The target is a bacterial phosphoribosylglycinamide formyltransferase 1: MNILLLGSKCNNLYSFLKSSGNSVVFYENRIDIHSPILINIDFIVSYGYRYMIPPSIIEKFNNKIINLHISYLPWNKGADPNLWSFLEDTPKGVTIHYVNNGLDTGDIITQSEVPYKENDTLKTSYDRLCQEIERLFIENWKFIYSGKVMRKPQPSGGSYHRLKDKKIYLHLLTNGWNTSVKDIIGIAKMNG

The starting design is a 63-residue helical minibinder: MLPNQTSEQDSQAMILYFVKGYSIATVARLFNEEFGDPIDFTEENARDFIEFIKSDDDDEIRE

Folding the sequences together gives this model.
């Protein structure tokens, strides 16, 4: 198959898909229905892609676009899912889902819970989530591309965050992403 | 918007400006020292990014 990897460069996924007999193209910039990169693409895998995929592309690919998201959906849709899972003390994990017109709202293919470790920083937790979503993709890819998955409508609720929503909590990140998760867990949680 | 920037890089620029209190020029210099070649994070790019974060216009950004 001809596969488009949308998002930040990921050698692990690229190497896996190439070794599986696919032609793989990596792209991280904006796309629209006229983008030449889409010519002869059979399947789109979004992982860390920064932009919304236009509805016209979603319609054209008709269930052949998936996203790899580092939260346990429906919690932490949108930006900074790792950070918000600690700030709001939510379930933690990773999700592979179909792309629909909403932000991280499509039907769930599969999920995995990823507990944090006591001595985690935001970076060590982030790296563990990335390792697990990549492992989960590699394990499930043959079922996904063949259409042999049990897809589940995503439950309503959970949470959603914009990139700028963390601005009021940035003062807690005293060592940036090396900040201990113990220093921030639950601080944004809604308690009266 | 910053081309080819990850969410980790976005957060580092925000920390340098909003938490550490560095000038736009210093944010650009420090960002280039950490994430450098081939990314050319100019003072203009840093200003554009910080102004975007200050605004409410974010409906095209997923992460």
């Amino acid at each position: 198959m001809n596969i488009l990897l949308l998002g930040s460069k990921c050698n692990n996924l690229y190497s896996f898909l190439k070794s599986s007999g696919n032609s793989v193209v990596f792209y991280e910039n904006r796309i629209d229905i006229h983008s030449p990169i889409l010519i002869n693409i059979d399947f789109i895998v979004s992982y860390g892609y920064r932009y919304m995929i236009p509805p016209s592309i979603i319609e054209k690919f008709n269930n052949k676009i998936i996203n790899l998201h580092i939260s346990y959906l429906p919690w932490n849709k949108g930006a900074d899912p790792n950070l918000w899972s600690f700030l709001e003390d939510t379930p933690k994990g990773v999700t592979i889902h179909y792309v629909n017109n909403g932000l991280d709202t499509g039907d769930i293919i599969t999920q995995s819970e990823v507990p944090y470790k006591e001595n985690d920083t935001l970076k060590t937790s982030y790296d563990r989530l990335c390792q697990e979503i990549e492992r989960l993709f590699i394990e499930n890819w043959k079922f996904i591309y063949s259409g042999k998955v049990m897809r589940k409508p995503q439950p309503s609720g959970g949470s959603y965050h914009r990139l700028k929503d963390k601005k009021i909590y940035l003062h807690l990140l005293t060592n940036g992403w090396n900040t201990s998760v113990k220093d921030i867990i639950g601080i944004a949680k809604m308690n009266g | 918007m910053l081309p080819n920037q990850t969410s980790e890089q976005d957060s580092q620029a925000m920390i340098l400006y909003f938490v550490k209190g560095y000038s736009i020029a210093t944010v650009a210099r420090l960002f280039n020292e950490e994430f450098g070649d081939p990314i050319d994070f100019t003072e203009e790019n840093a200003r554009d990014f910080i102004e975007f974060i200050k605004s409410d216009d974010d409906d095209e950004i997923r992460e």

The site is mostly loops and helices. The target offers basic side chains, including R30, R50, K123, K164, K166 and K167, alongside acidic D80 and D104 and nonpolar surface from Y51, M52, L163, L170, L173 and W177. All structures and binding effects here come from computation, not measurement. Substitutions are always in the binder, and each variant is built on the current lead, initially the starting design.

The F18→L/K20→M variant is predicted to bind the target worse. Both substitutions lie in helix 1, where one removes an aromatic ring and the other a positive charge. Neither this variant nor the starting design can be placed reliably on the target, so contacts cannot explain the result, and the pair is dropped.

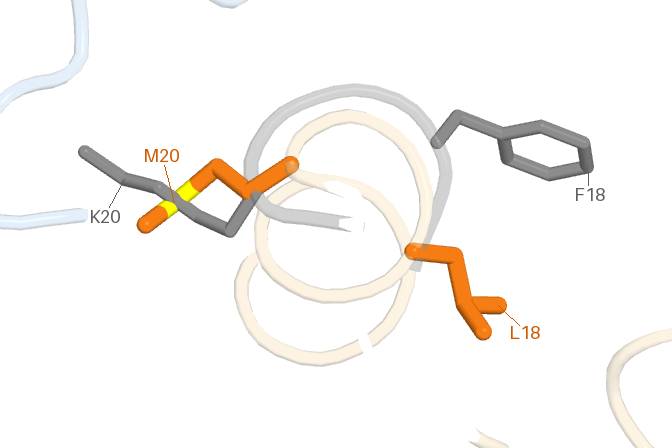
F18→L/K20→M with the old binder laid onto the new pose, old side chains in gray and new in orange; target residues, blue in close-ups, are too distant to appear. Each close-up shows one of several predicted models, with close polar atoms joined by dashes; the discussion ignores those that don't recur across predictions.

Grafting V19→Q onto the current lead loosens its modelled grip on the target. A small hydrophobic side chain in helix 1 becomes longer and polar. With no dependable pose before or after, the loss of nonpolar packing is only a possible cause. Valine stays.

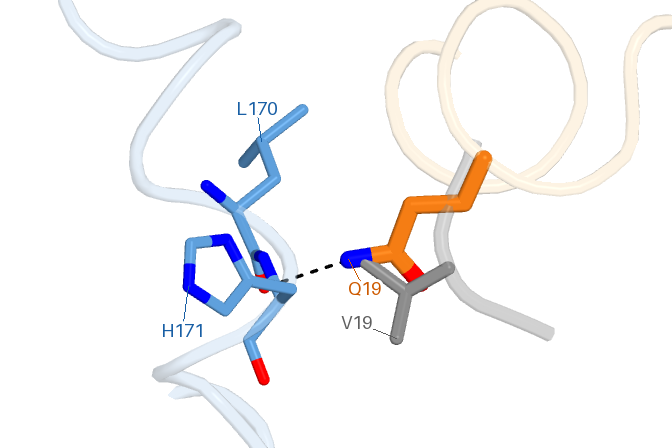
V19→Q beside target L170 and H171.

The short version for S7→P/S11→D: much better predicted binding. The binder, previously without a settled position, now docks with both of these helix 1 residues against target W177. Binder D11 also hydrogen-bonds to that tryptophan, and it packs against target K166 and forms a salt bridge with it. These partners presumably outweigh the like charge of nearby target D80, while proline may steady the start of the helix. The two effects cannot be separated, and both substitutions go into the new lead.

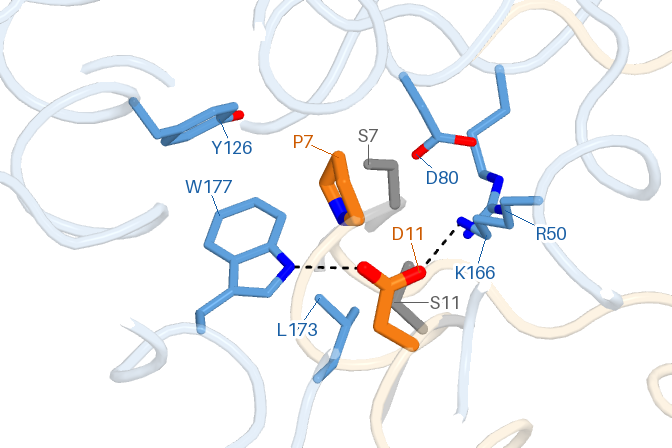
S7→P/S11→D among target R50, D80, Y126, K166, L173 and W177.

The P3→W/F18→Q variant is expected to bind far less avidly than the current lead. In the lead, binder P3 grazes target R50 from the N-terminal loop, and binder F18 lies against target K167. The variant has no reliable pose and is set aside. Added bulk in the loop, loss of the ring along the lysine's aliphatic stem, or both could be responsible.

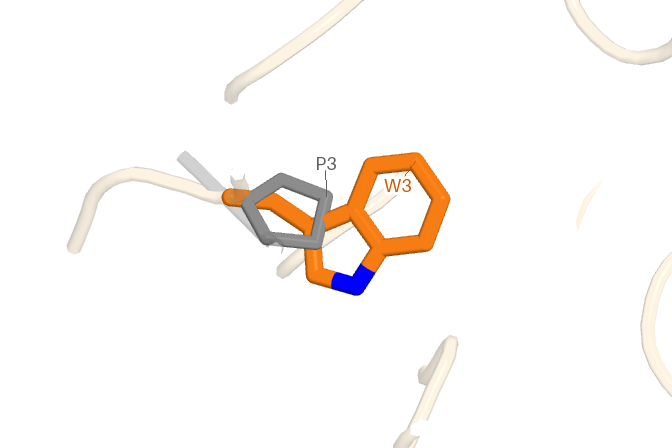
P3→W with the variant laid onto the earlier design's pose and no target residue near enough to draw.

The F49→L/D59→I variant is predicted to show weaker binding than the current lead. Binder F49 in helix 3 just reaches target L163, whereas leucine makes no lasting contact, nor does either residue at loop position 59. Elsewhere, binder F52 gains packing on target L163, but binder R62 loses its packing and backbone hydrogen bond with target R50. The cost may therefore come from a shifted C-terminal tail. Neither substitution is kept.

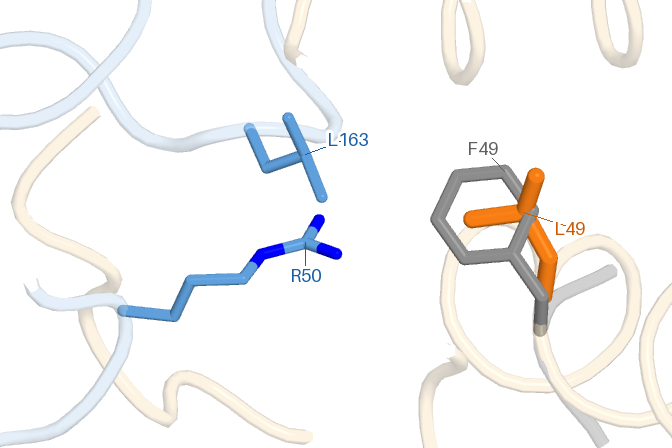
F49→L near target R50 and L163.

Judged against the current lead, E34→Q confers improved computed binding. This helix 2 position has no stable target contact as either acid or amide, yet binder P3, P7 and F52 gain packing on target E28, Y126 and L163, respectively. The benefit appears indirect, perhaps because removing a charge changes how the binder settles. Q34 is carried forward.

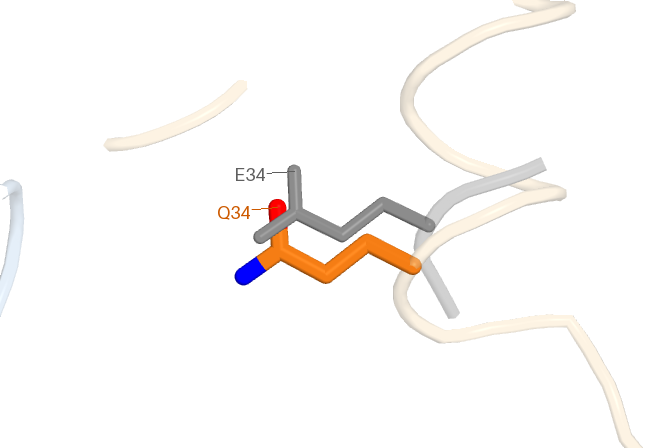
E34→Q, with no target residue close enough to show.

The M1→E/I61→W variant binds worse in the predictions. At the binder's N-terminus, M1 rests on target R50, while glutamate finds no steady partner despite its complementary charge. In the tail, binder I61 packs against target R50 and Y51; tryptophan keeps the former and trades the latter for target L163. Binder N4 gains a hydrogen bond to target N29, but binder P3 and F52 lose their packing on target E28 and L163. Either end could be at fault, and the lead stands.

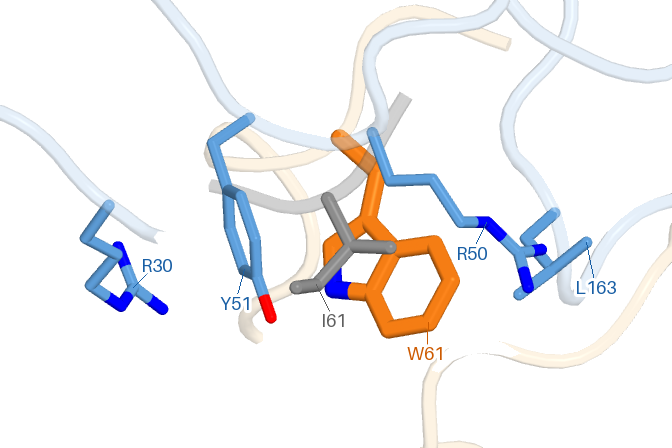
I61→W among target R30, R50, Y51 and L163.

Adding F52→L/R62→Q to the current lead leaves its predicted grip about the same. Binder F52 in helix 3 packs against target L163 and makes a backbone hydrogen bond to target K164, whereas leucine only brushes L163. In the tail, glutamine retains the packing of binder R62 on target M52 and L103 but loses the backbone hydrogen bond with target R50. These losses seem tolerable in combination, though the pair is not adopted.

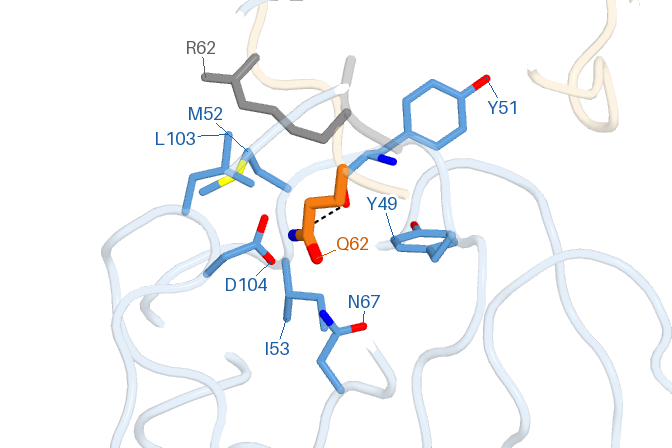
R62→Q with target residues including Y51, M52, L103 and D104.

For D11→Y/K54→W, the forecast is much worse binding. The variant no longer docks convincingly and is discarded. Tyrosine cannot reproduce the salt bridge from binder D11 to target K166, and its ring may crowd target W177. Binder K54 in helix 3 only skims target K167 in the lead, which makes position 11 the likelier cause, although the tryptophan may contribute.

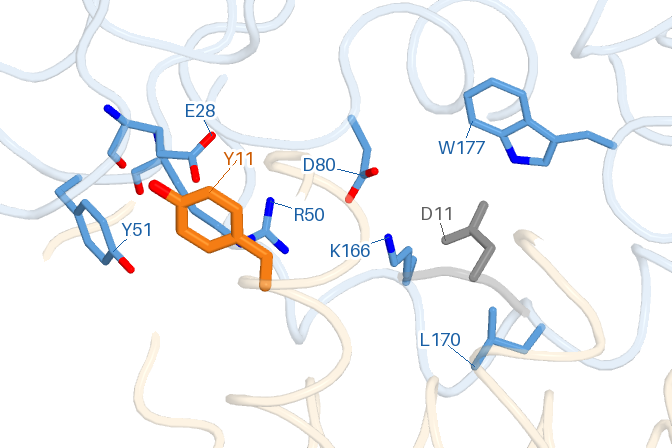
D11→Y with the variant laid onto the earlier design's pose, near target residues including D80, K166, L170 and W177.

The P38→E/F52→L variant is expected to bind more avidly than the current lead. Position 38 in helix 2 makes no persistent target contact before or after, and leucine at 52 again reduces the contacts with target L163 and K164 to a light touch on L163. Binder P3 gains packing on target Y51, while binder N4, P7 and F49 lose theirs on target E28, Y126 and L163. The contacts do not readily explain the gain. Replacing a helical proline may help the fold, but that change is not tested alone. Both substitutions join the lead.

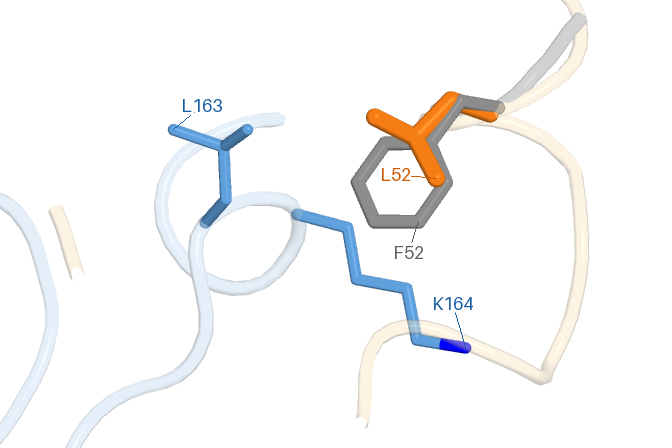
F52→L beside target L163 and K164.

Modelling suggests that the E60→V/E63→Q variant will bind more weakly than the current lead. In the tail, binder E60 forms a salt bridge with target R30 and a backbone hydrogen bond with target M52; valine merely grazes target R50 and Y51. Binder position 63 exchanges a backbone hydrogen bond to target R50 for a faint contact with target Y126. The N-terminal region shifts too: binder N4 and P7 gain packing on target E28 and Y126, while binder M1 loses it on target R50, and binder P3 on target E28 and N29. Losing the tail's polar anchors plausibly matters, and both glutamates stay.

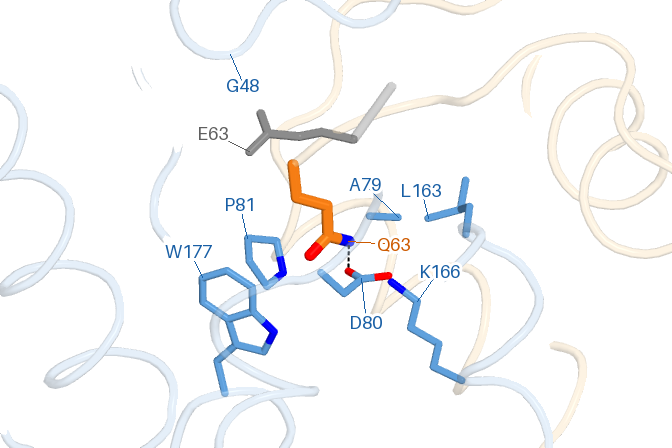
E63→Q with target residues including A79, D80, P81, K166 and W177.

Compared with the current lead, E8→S confers greatly diminished predicted binding. Binder E8 in helix 1 forms a salt bridge with target K123 and lies against target W177. With serine, no reliable pose remains, probably because a short, neutral side chain supplies neither the charge nor the reach. E8 is retained.

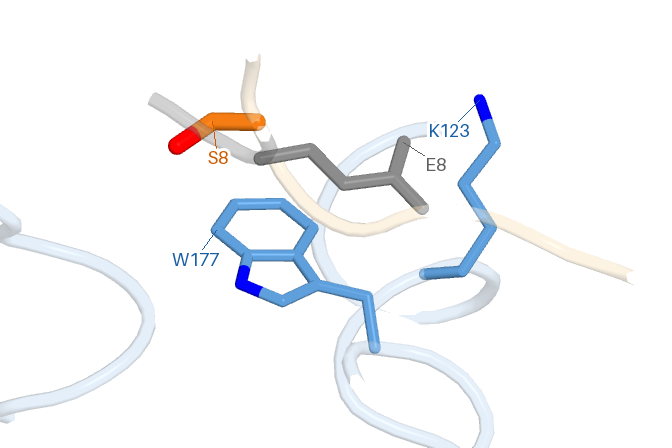
E8→S beside target K123 and W177.

The I53→Y variant is computed to bind far worse. Binder I53 in helix 3 packs against target L163 and K164. Tyrosine keeps only the L163 packing and adds a backbone hydrogen bond to target K167. Farther away, binder D11 loses packing on target K166, as does binder P3 on target E28 and N29. The larger ring may push the binder out of register, so isoleucine stays.

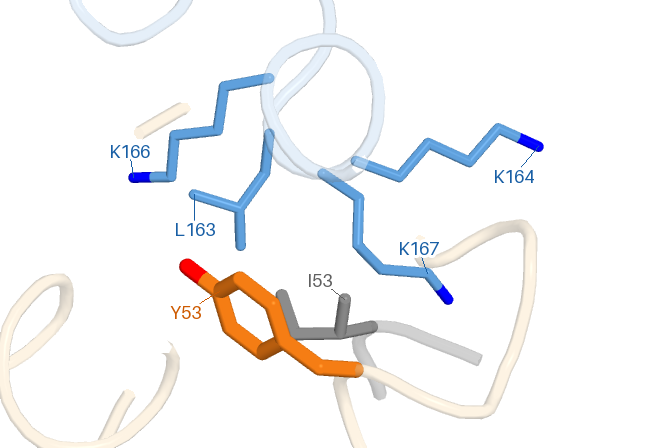
I53→Y among target L163, K164, K166 and K167.

Grafting Q5→F/D11→V onto the current lead weakens its modelled hold. Loop position 5 keeps its backbone hydrogen bond to target R50. Valine at 11 packs against target L173, G176 and W177 but gives up aspartate's contacts with target K166 and its hydrogen bond to W177. Binder D10 picks up a salt bridge to that lysine, and the N-terminal packing of binder M1 and P3 is reduced as binder N4 and P7 gain contacts. Hydrophobic packing may be a poor substitute for the polar bonds, though phenylalanine could share the blame. The lead is unchanged.

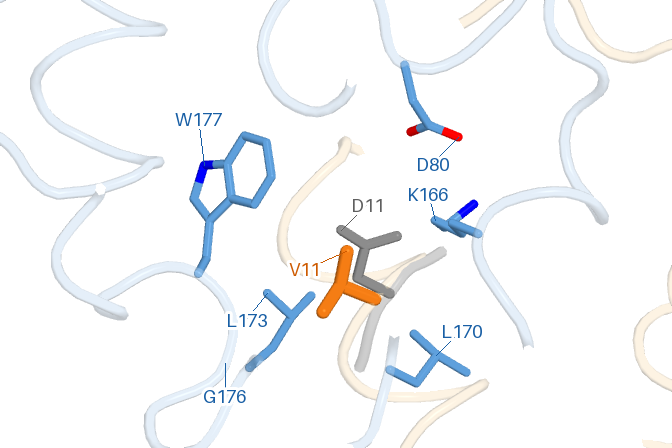
D11→V among target D80, K166, L170, L173, G176 and W177.

In short, L2→I/E60→D gives worse predicted binding. Both loop substitutions preserve their local contacts: position 2 still brushes target R50 and Y51, and aspartate keeps the salt bridge with target R30 and the backbone bond with target M52. However, the N-terminal packing rearranges just as it does with E60→V/E63→Q. A shorter acid or altered branching might cause that shift, and neither substitution is kept.

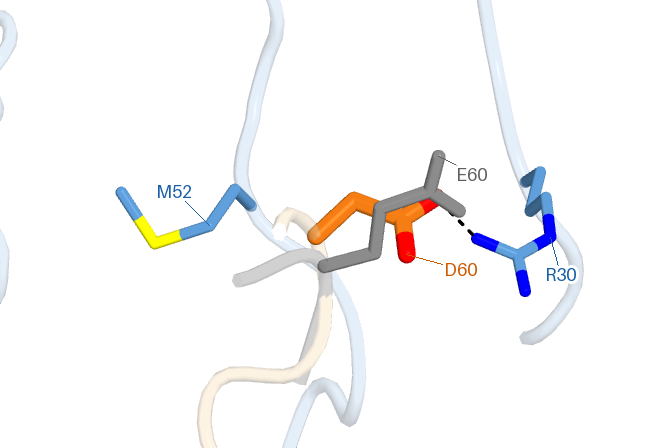
E60→D beside target R30 and M52.

The best design overall carries S7→P/S11→D/E34→Q/P38→E/F52→L and is predicted to bind far better than the start, with a confidently modelled interface: MLPNQTPEQDDQAMILYFVKGYSIATVARLFNEQFGDEIDFTEENARDFIELIKSDDDDEIRE

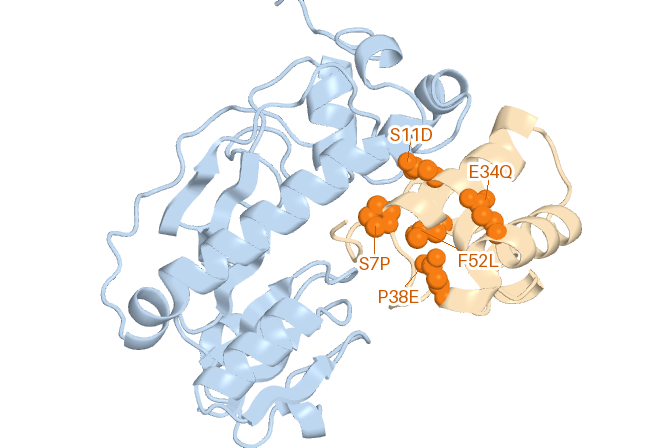
The final complex, with the target in pale blue, the binder in pale orange and side chains that differ from the start as orange spheres.

The predictions favor a binder whose first helix surrounds target W177 and pairs acids with nearby basic residues. That means proline at 7, glutamate at 8 for target K123, and aspartate at 11 for target K166, with binder D10 meeting target R50. Farther along, hydrophobic binder M14, I15, F18 and V19 cover the target's K166 to L173 stretch, and helix 3 presents isoleucine at 53 to target L163 and K164. In the tail, binder D56, E60 and R62 complement target K164, R30 and D104, although glutamine at 62 is tolerated alongside L52. Binder M1, P3 and I61 add packing around target R50 and Y51. Away from the main contacts, the models prefer binder Q34 and the E38/L52 pair.

The clearest changes to avoid are serine at 8 and tyrosine at 53, followed by glutamine at 19, each unfavorable on its own. Replacing binder D11, F18 or E60, or putting tryptophan in the terminal loops, is also disfavored, though that evidence comes only from paired substitutions.